# Binding along a strand edge of a META domain

The target was a META domain-containing protein from an unclassified Mesorhizobium, and the sequence used may be one domain of it. Its site comprised a short strand, the loops on either side, a phenylalanine from another strand, and one face of a helix.

Target sequence: MQARITVDDKLLFISDMRHQVDPLADVPQTIMLKMVSPSAEPTASIFDQLWLVDYVDGIGAIAAPQATFRVSEAGKAGGSGPCNTYFATAKLDGQTIVIRDIGSTYKACAPEVMAEEKALFDALAKAASYRVEAGKLIISDKDDREILRFSAAS

Starting minibinder, 82 residues: SIEELEIFIFPEDDDRQRLKAESRDRELLRRLADRLRAAGLGEVEAPPDSVIFVFPKRDGDGLGFSRVRDLLDAFFAEVRAQ

The binder's first strand paired with the target through backbone hydrogen bonds, Ile7 with target Tyr106 and Ile9 with target Ser104. Its second helix lay against target Ile102, Tyr106 and Phe121 and reached target Lys118 and Asp122.

All structures and outcomes here are computed predictions, plausible but unverified by experiment. Each mutant was made from, and compared with, the parent sequence, meaning the best design up to that point. Residues belong to the binder unless labelled as the target's.

## The paired strand

The first mutant combined Phe10 to Lys with Ala74 to Asp. Phe10 had rested on target Phe87, while Ala74, in the second helix, had no lasting target contact. The pair was predicted to be beneficial, and both edits entered the parent sequence. Lys10 still lay against target Phe87, as its hydrocarbon stem allows, and Asp74 stayed free. Pro11 gained contact with target Asp101, and Ser66 and Asp70 made new contacts with target Lys118. Neither edit could be credited alone.

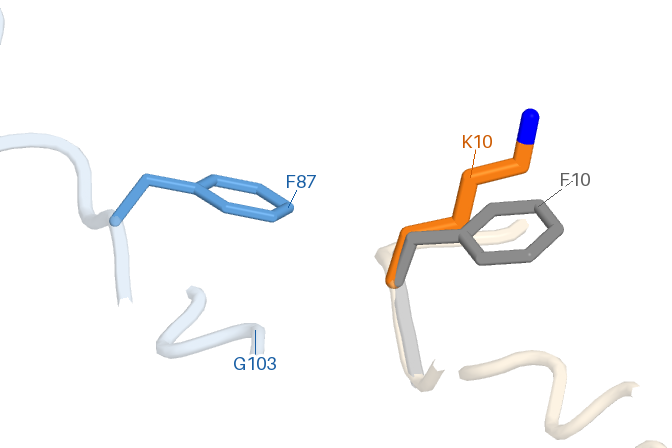
Phe10 to Lys near target Phe87 and Gly103, with the old binder laid onto the new pose, the old side chain gray, the new one orange and target residues blue. In every panel, a dashed line is a polar contact in that particular model; the discussion ignores those that don't recur across predictions.

Glu6 to Met replaced a first-strand residue with no steady partner on the target. It was predicted to be strongly deleterious, and the binder could no longer be placed reliably. Direct contacts did not explain this, though the negative charge may have mattered at longer range.

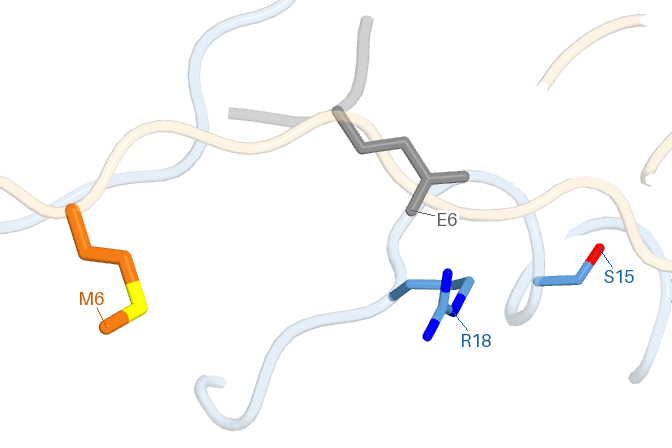
Glu6 to Met, laid onto the parent's pose, near target Ser15 and Arg18.

## The second helix and the strands beside it

Gln17 to Leu came with Phe76 to Trp. Gln17, in the second strand, had hydrogen-bonded to the backbone of target Ile102, and the helix residue Phe76 had covered target Tyr106 and Ala108. Together they were predicted to be strongly deleterious. Leu17 only grazed target Ile102, while Trp76 kept both partners. Leucine's branched shape or tryptophan's bulk may have fitted poorly, but their effects could not be separated.

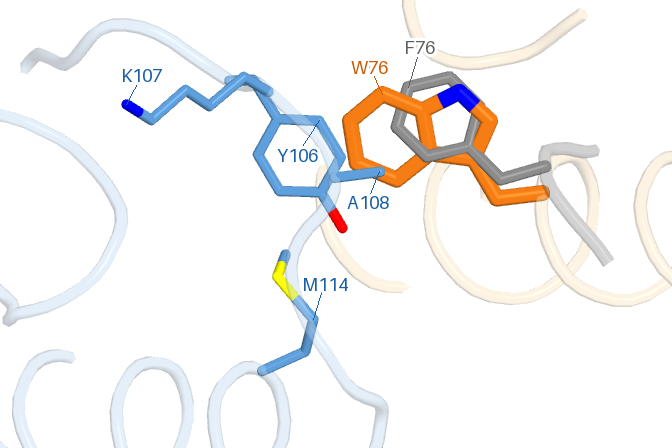
Phe76 to Trp beside target Tyr106, Lys107, Ala108 and Met114.

Ser66 to Asp altered a helix residue that hydrogen-bonded to target Lys118 and Asp122. The predicted effect was strongly deleterious. The new carboxylate sat near that of target Asp122, suggesting repulsion where a neutral hydroxyl had suited both charges. Pro11 and Asp70 also lost their packing against target Asp101 and Lys118, respectively.

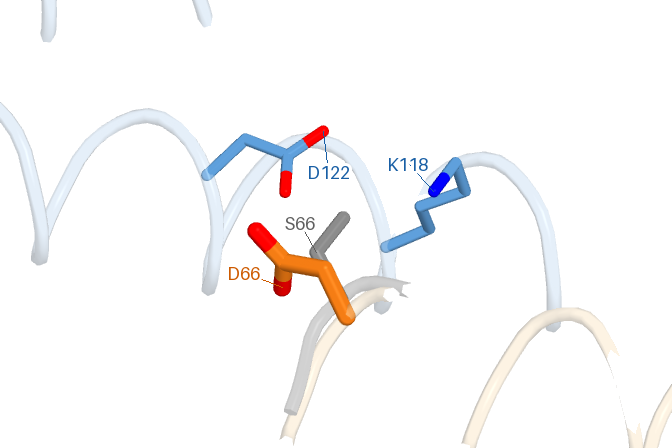
Ser66 to Asp beside target Lys118 and Asp122.

The next mutant joined Phe8 to Ala with Asp73 to Tyr. Phe8 had nestled against target Phe87, Ser104 and Thr105, and Asp73 had hydrogen-bonded to target Tyr106. This combination was predicted to be strongly deleterious, with no dependable bound arrangement. Stripping a ring from the strand and adding one to the helix may have disturbed both halves of the interface.

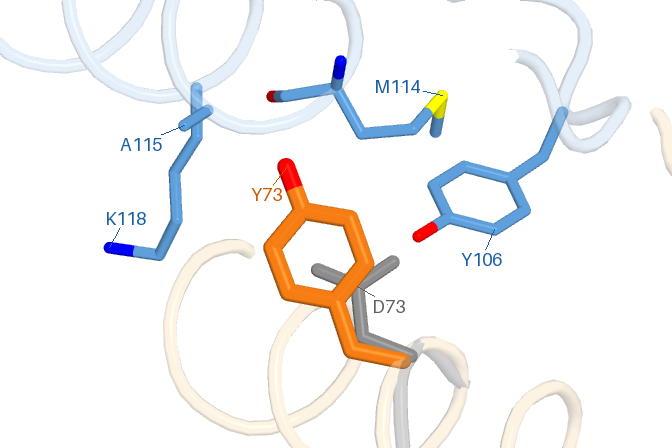
Asp73 to Tyr, laid onto the parent's pose, near target Tyr106, Met114, Ala115 and Lys118.

Leu72 to Met changed a helix residue that leaned on target Tyr106. It was predicted to be neutral and was not kept. Met72 preserved the contact amid small shifts elsewhere, so a flexible hydrophobic chain of similar size apparently served equally well.

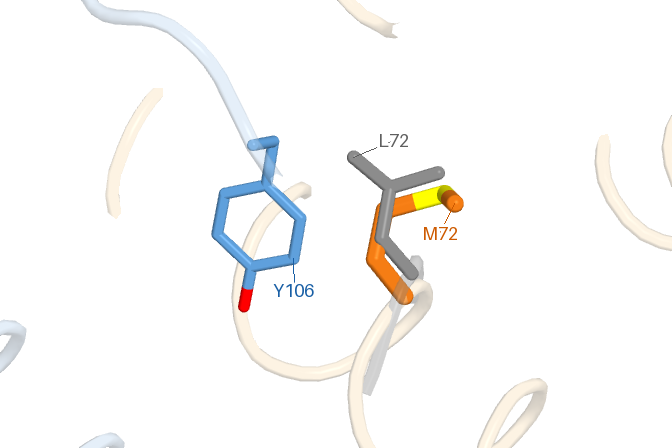
Leu72 to Met against target Tyr106.

## In and around the binder's sheet

Lys10 to Tyr put a ring back where lysine had met target Phe87. This was predicted to be strongly deleterious. Tyr10 hardly reached target Phe87, which suggested that a flexible, charged chain suited this spot better than a rigid aromatic one.

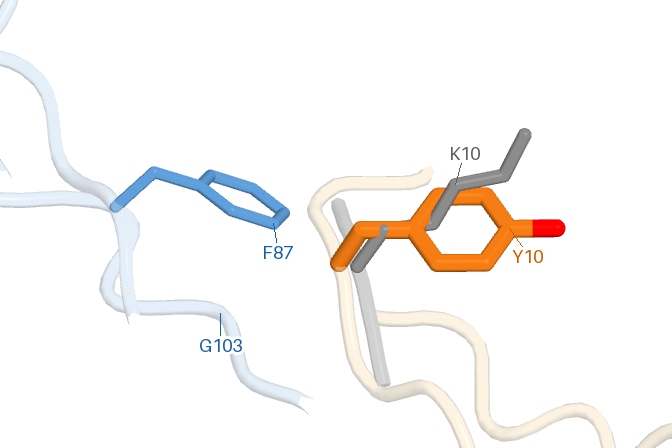
Lys10 to Tyr near target Phe87 and Gly103.

Phe53 to Trp enlarged a fourth-strand residue that had no stable target contact. The edit was predicted to be deleterious. Trp53 made no such contact either, so the cost may have arisen within the binder's own fold.

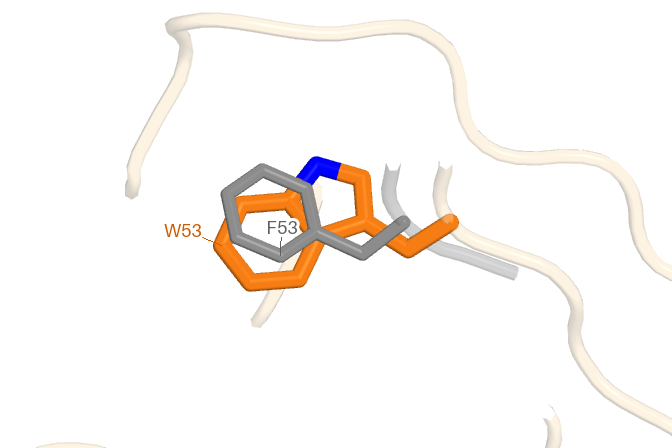
Phe53 to Trp, with no target residue close enough to draw.

Glu6 to Asp shortened the first-strand acid, which lacked a steady target partner. The change was predicted to be neutral, and the parent sequence kept glutamate. Asp6 likewise made no lasting contact. Set beside the methionine mutant, this suggested that charge mattered more than length here.

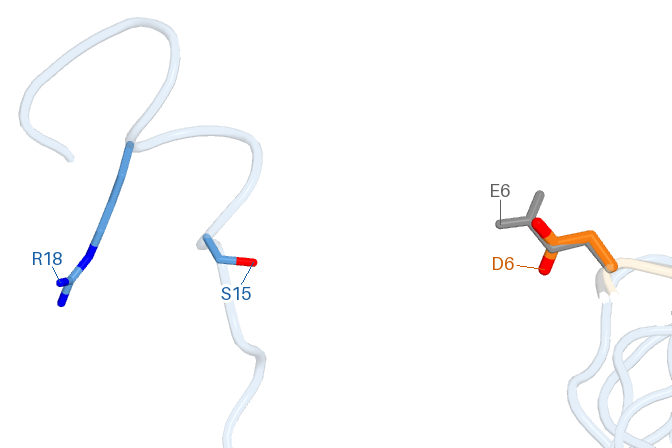
Glu6 to Asp near target Ser15 and Arg18.

## Packing around target Phe87 and Tyr106

Phe8 to Tyr added a hydroxyl to the ring seated on target Phe87, Ser104 and Thr105. It was predicted to be deleterious. Tyr8 lost target Phe87 and only brushed the other two, probably because accommodating the polar tip displaced the ring.

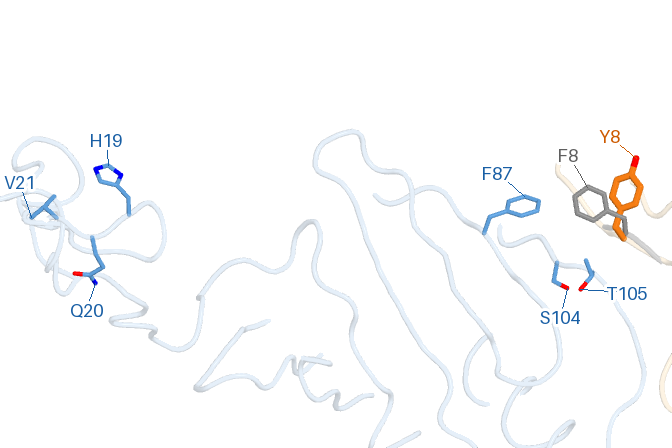
Phe8 to Tyr among target His19, Gln20, Val21, Phe87, Ser104 and Thr105.

Phe76 to Tyr made the same chemical change over target Tyr106 and Ala108. Predicted to be beneficial, it joined the parent sequence. Tyr76 kept the same partners, so contacts did not explain the gain. Its hydroxyl may have suited a partly exposed edge of the interface.

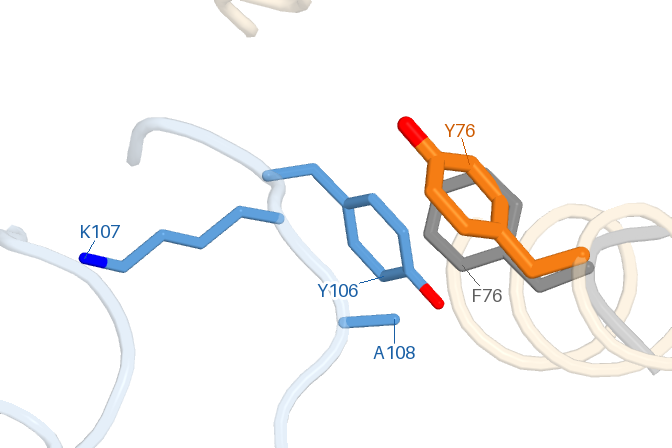
Phe76 to Tyr beside target Tyr106, Lys107 and Ala108.

Phe8 to Leu exchanged the ring on target Phe87, Ser104 and Thr105 for a smaller hydrophobic group. The mutant was predicted to be strongly deleterious. Leu8 retained only target Phe87, and Pro11 lost contact with that residue. A broad, flat ring seemed necessary to span all three partners.

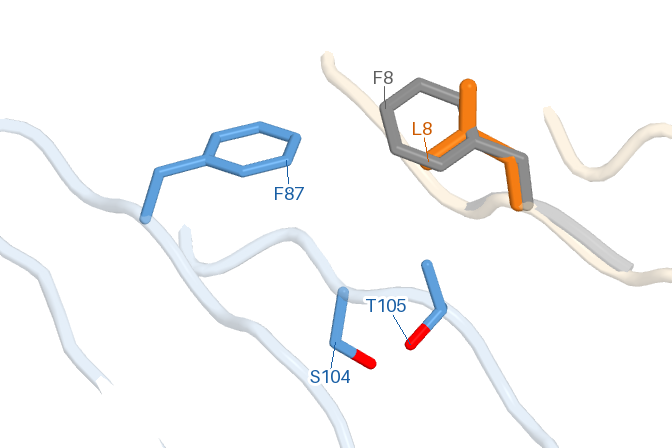
Phe8 to Leu beside target Phe87, Ser104 and Thr105.

Pro11 to Ala changed the first-strand residue touching target Phe87 and Asp101. Its predicted effect was deleterious. Ala11 reached only target Asp101, and helix contacts shifted, with Phe65 leaving target Gly103. Proline probably supplied both packing surface and a constrained backbone.

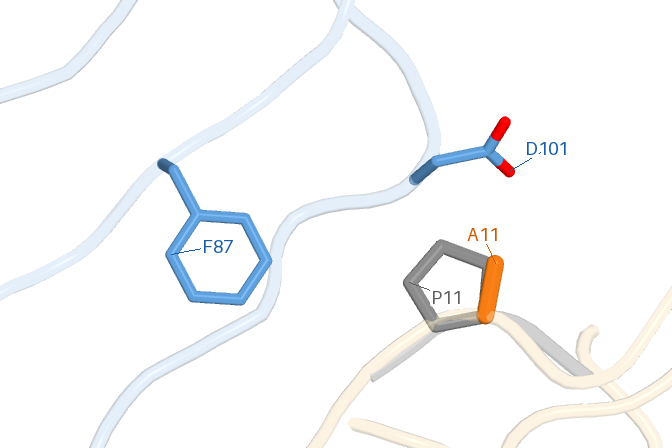
Pro11 to Ala beside target Phe87 and Asp101.

## The target loop at Asp101 and Ile102

Gln17 to Met replaced the amide that bonded to the backbone of target Ile102. The edit was predicted to be beneficial and was carried forward. Met17 made only glancing contact with target Ile102, while Lys10 settled more steadily on target Phe87. The hydrogen bond was evidently dispensable, but the contacts gave no clear reason for the gain.

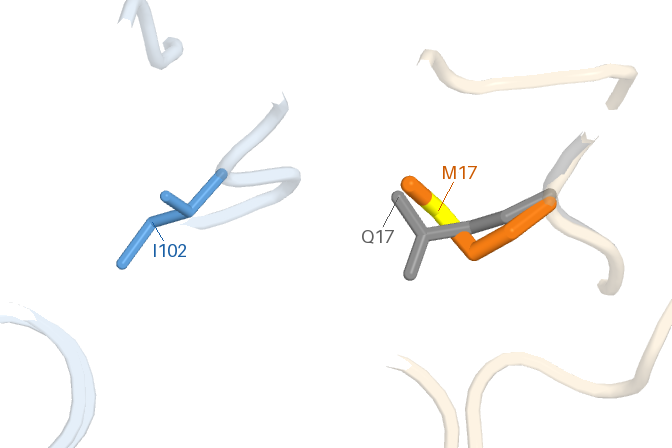
Gln17 to Met near target Ile102, with the old binder laid onto the new pose.

Phe8 to Leu was then paired with Lys57 to Ile. Phe8 had spanned target Phe87, Ser104 and Thr105, and the loop residue Lys57 had formed a salt bridge with target Asp101. The pair was predicted to be deleterious. Leu8 again held only target Phe87, and Ile57 had no steady partner. Because Leu8 had been costly alone, the salt bridge's value remained uncertain.

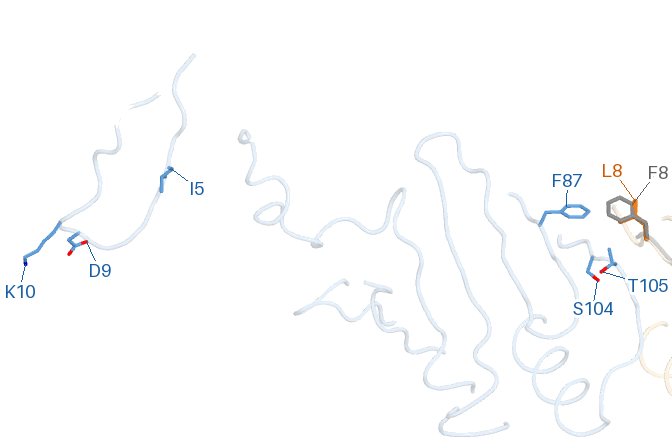
Phe8 to Leu among target Ile5, Asp9, Lys10, Phe87, Ser104 and Thr105.

## The helix face over target Tyr106

Tyr76 to Leu put an aliphatic chain in place of the ring on target Tyr106 and Ala108. This was predicted to be deleterious. Leu76 lost target Tyr106 and scarcely met target Ala108, presumably for lack of reach.

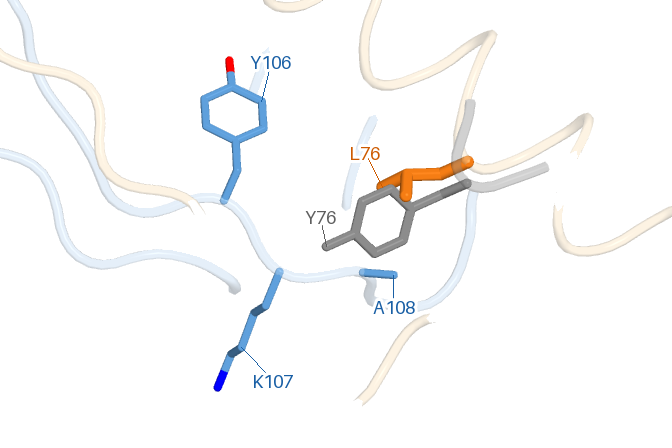
Tyr76 to Leu near target Tyr106, Lys107 and Ala108.

Tyr76 to Arg offered those same two target residues a long, positive side chain. The predicted outcome was deleterious. Arg76 nevertheless hydrogen-bonded to target Tyr106 and lay against both it and target Met114. These contacts apparently did not make up for the ring's fit over target Ala108.

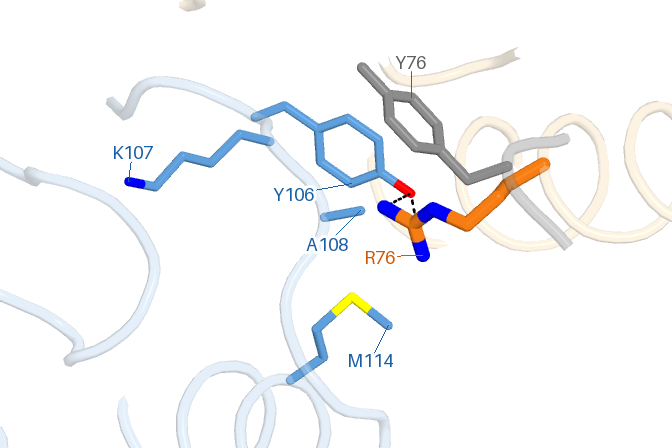
Tyr76 to Arg beside target Tyr106, Lys107, Ala108 and Met114.

Asp73 to Lys reversed the charge of a residue that hydrogen-bonded to target Tyr106 through both side chain and backbone. It was predicted to be strongly deleterious, and no trustworthy complex emerged. A short hydrogen-bond acceptor likely mattered here, consistent with the earlier mutant carrying Tyr73.

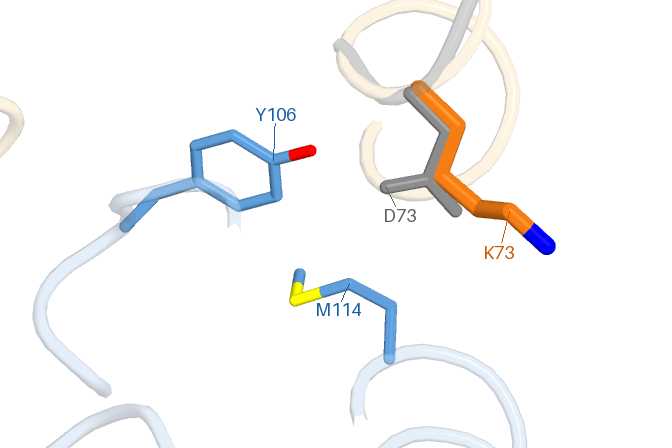
Asp73 to Lys, laid onto the parent's pose, near target Tyr106 and Met114.

Glu6 to Ile was combined with Leu72 to Tyr. Glu6 had no regular target contact, whereas Leu72 had pressed on target Tyr106. The mutant was predicted to be strongly deleterious, and its position on the target was uncertain. Lost charge, crowding at target Tyr106, or both could have been responsible.

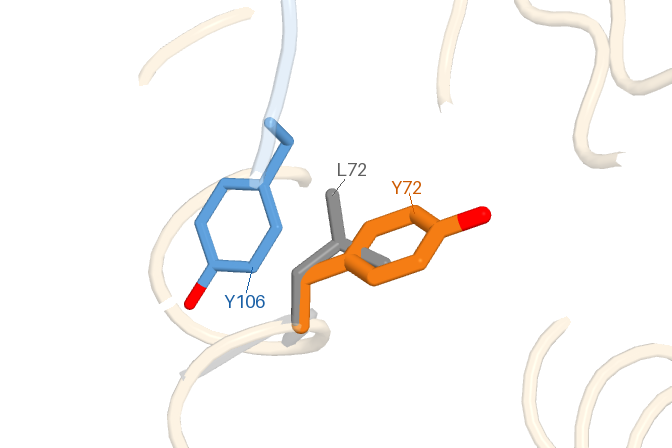
Leu72 to Tyr, laid onto the parent's pose, beside target Tyr106.

## What this target wants from a binder

The best design carried Phe10 to Lys, Gln17 to Met, Ala74 to Asp and Phe76 to Tyr. Together these were predicted to be strongly beneficial relative to the start, and the interface was modelled with confidence.

Final sequence: SIEELEIFIKPEDDDRMRLKAESRDRELLRRLADRLRAAGLGEVEAPPDSVIFVFPKRDGDGLGFSRVRDLLDDFYAEVRAQ

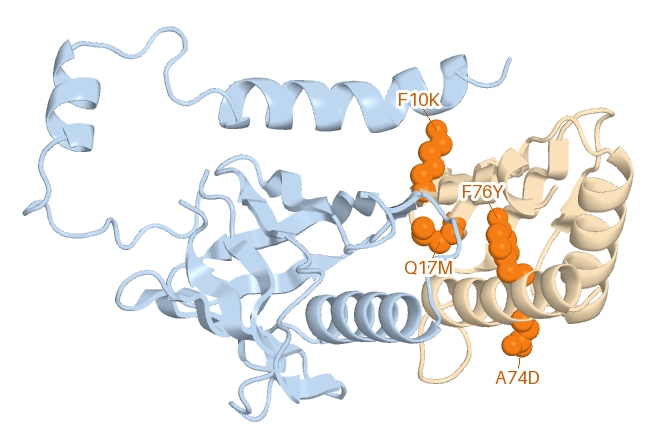
The final complex, with the target pale blue, the binder pale orange and side chains that differ from the start as orange spheres.

The predictions favored a strand paired through Ile7 and Ile9 with target Tyr106 and Ser104. Around target Phe87, they preferred phenylalanine at binder position 8, lysine at 10 and proline at 11. Methionine was favored at 17, and an acid at 6 despite its lack of direct contact.

On the helix, they favored surrounding target Tyr106 with a medium hydrophobic residue at 72, aspartate at 73 and tyrosine at 76. Phe65 covered target Ile102, Gly103 and Phe121, while Lys57, Arg69 and Asp70 formed salt bridges with target Asp101, Glu117 and Lys118, respectively, though none of these four was edited alone.

The predictions argued against an acid at 66 facing target Asp122, lysine at 73, hydrophobic residues at 6, tyrosine at 8 or 10, tryptophan at 53, and losing the ring at 8 or 76.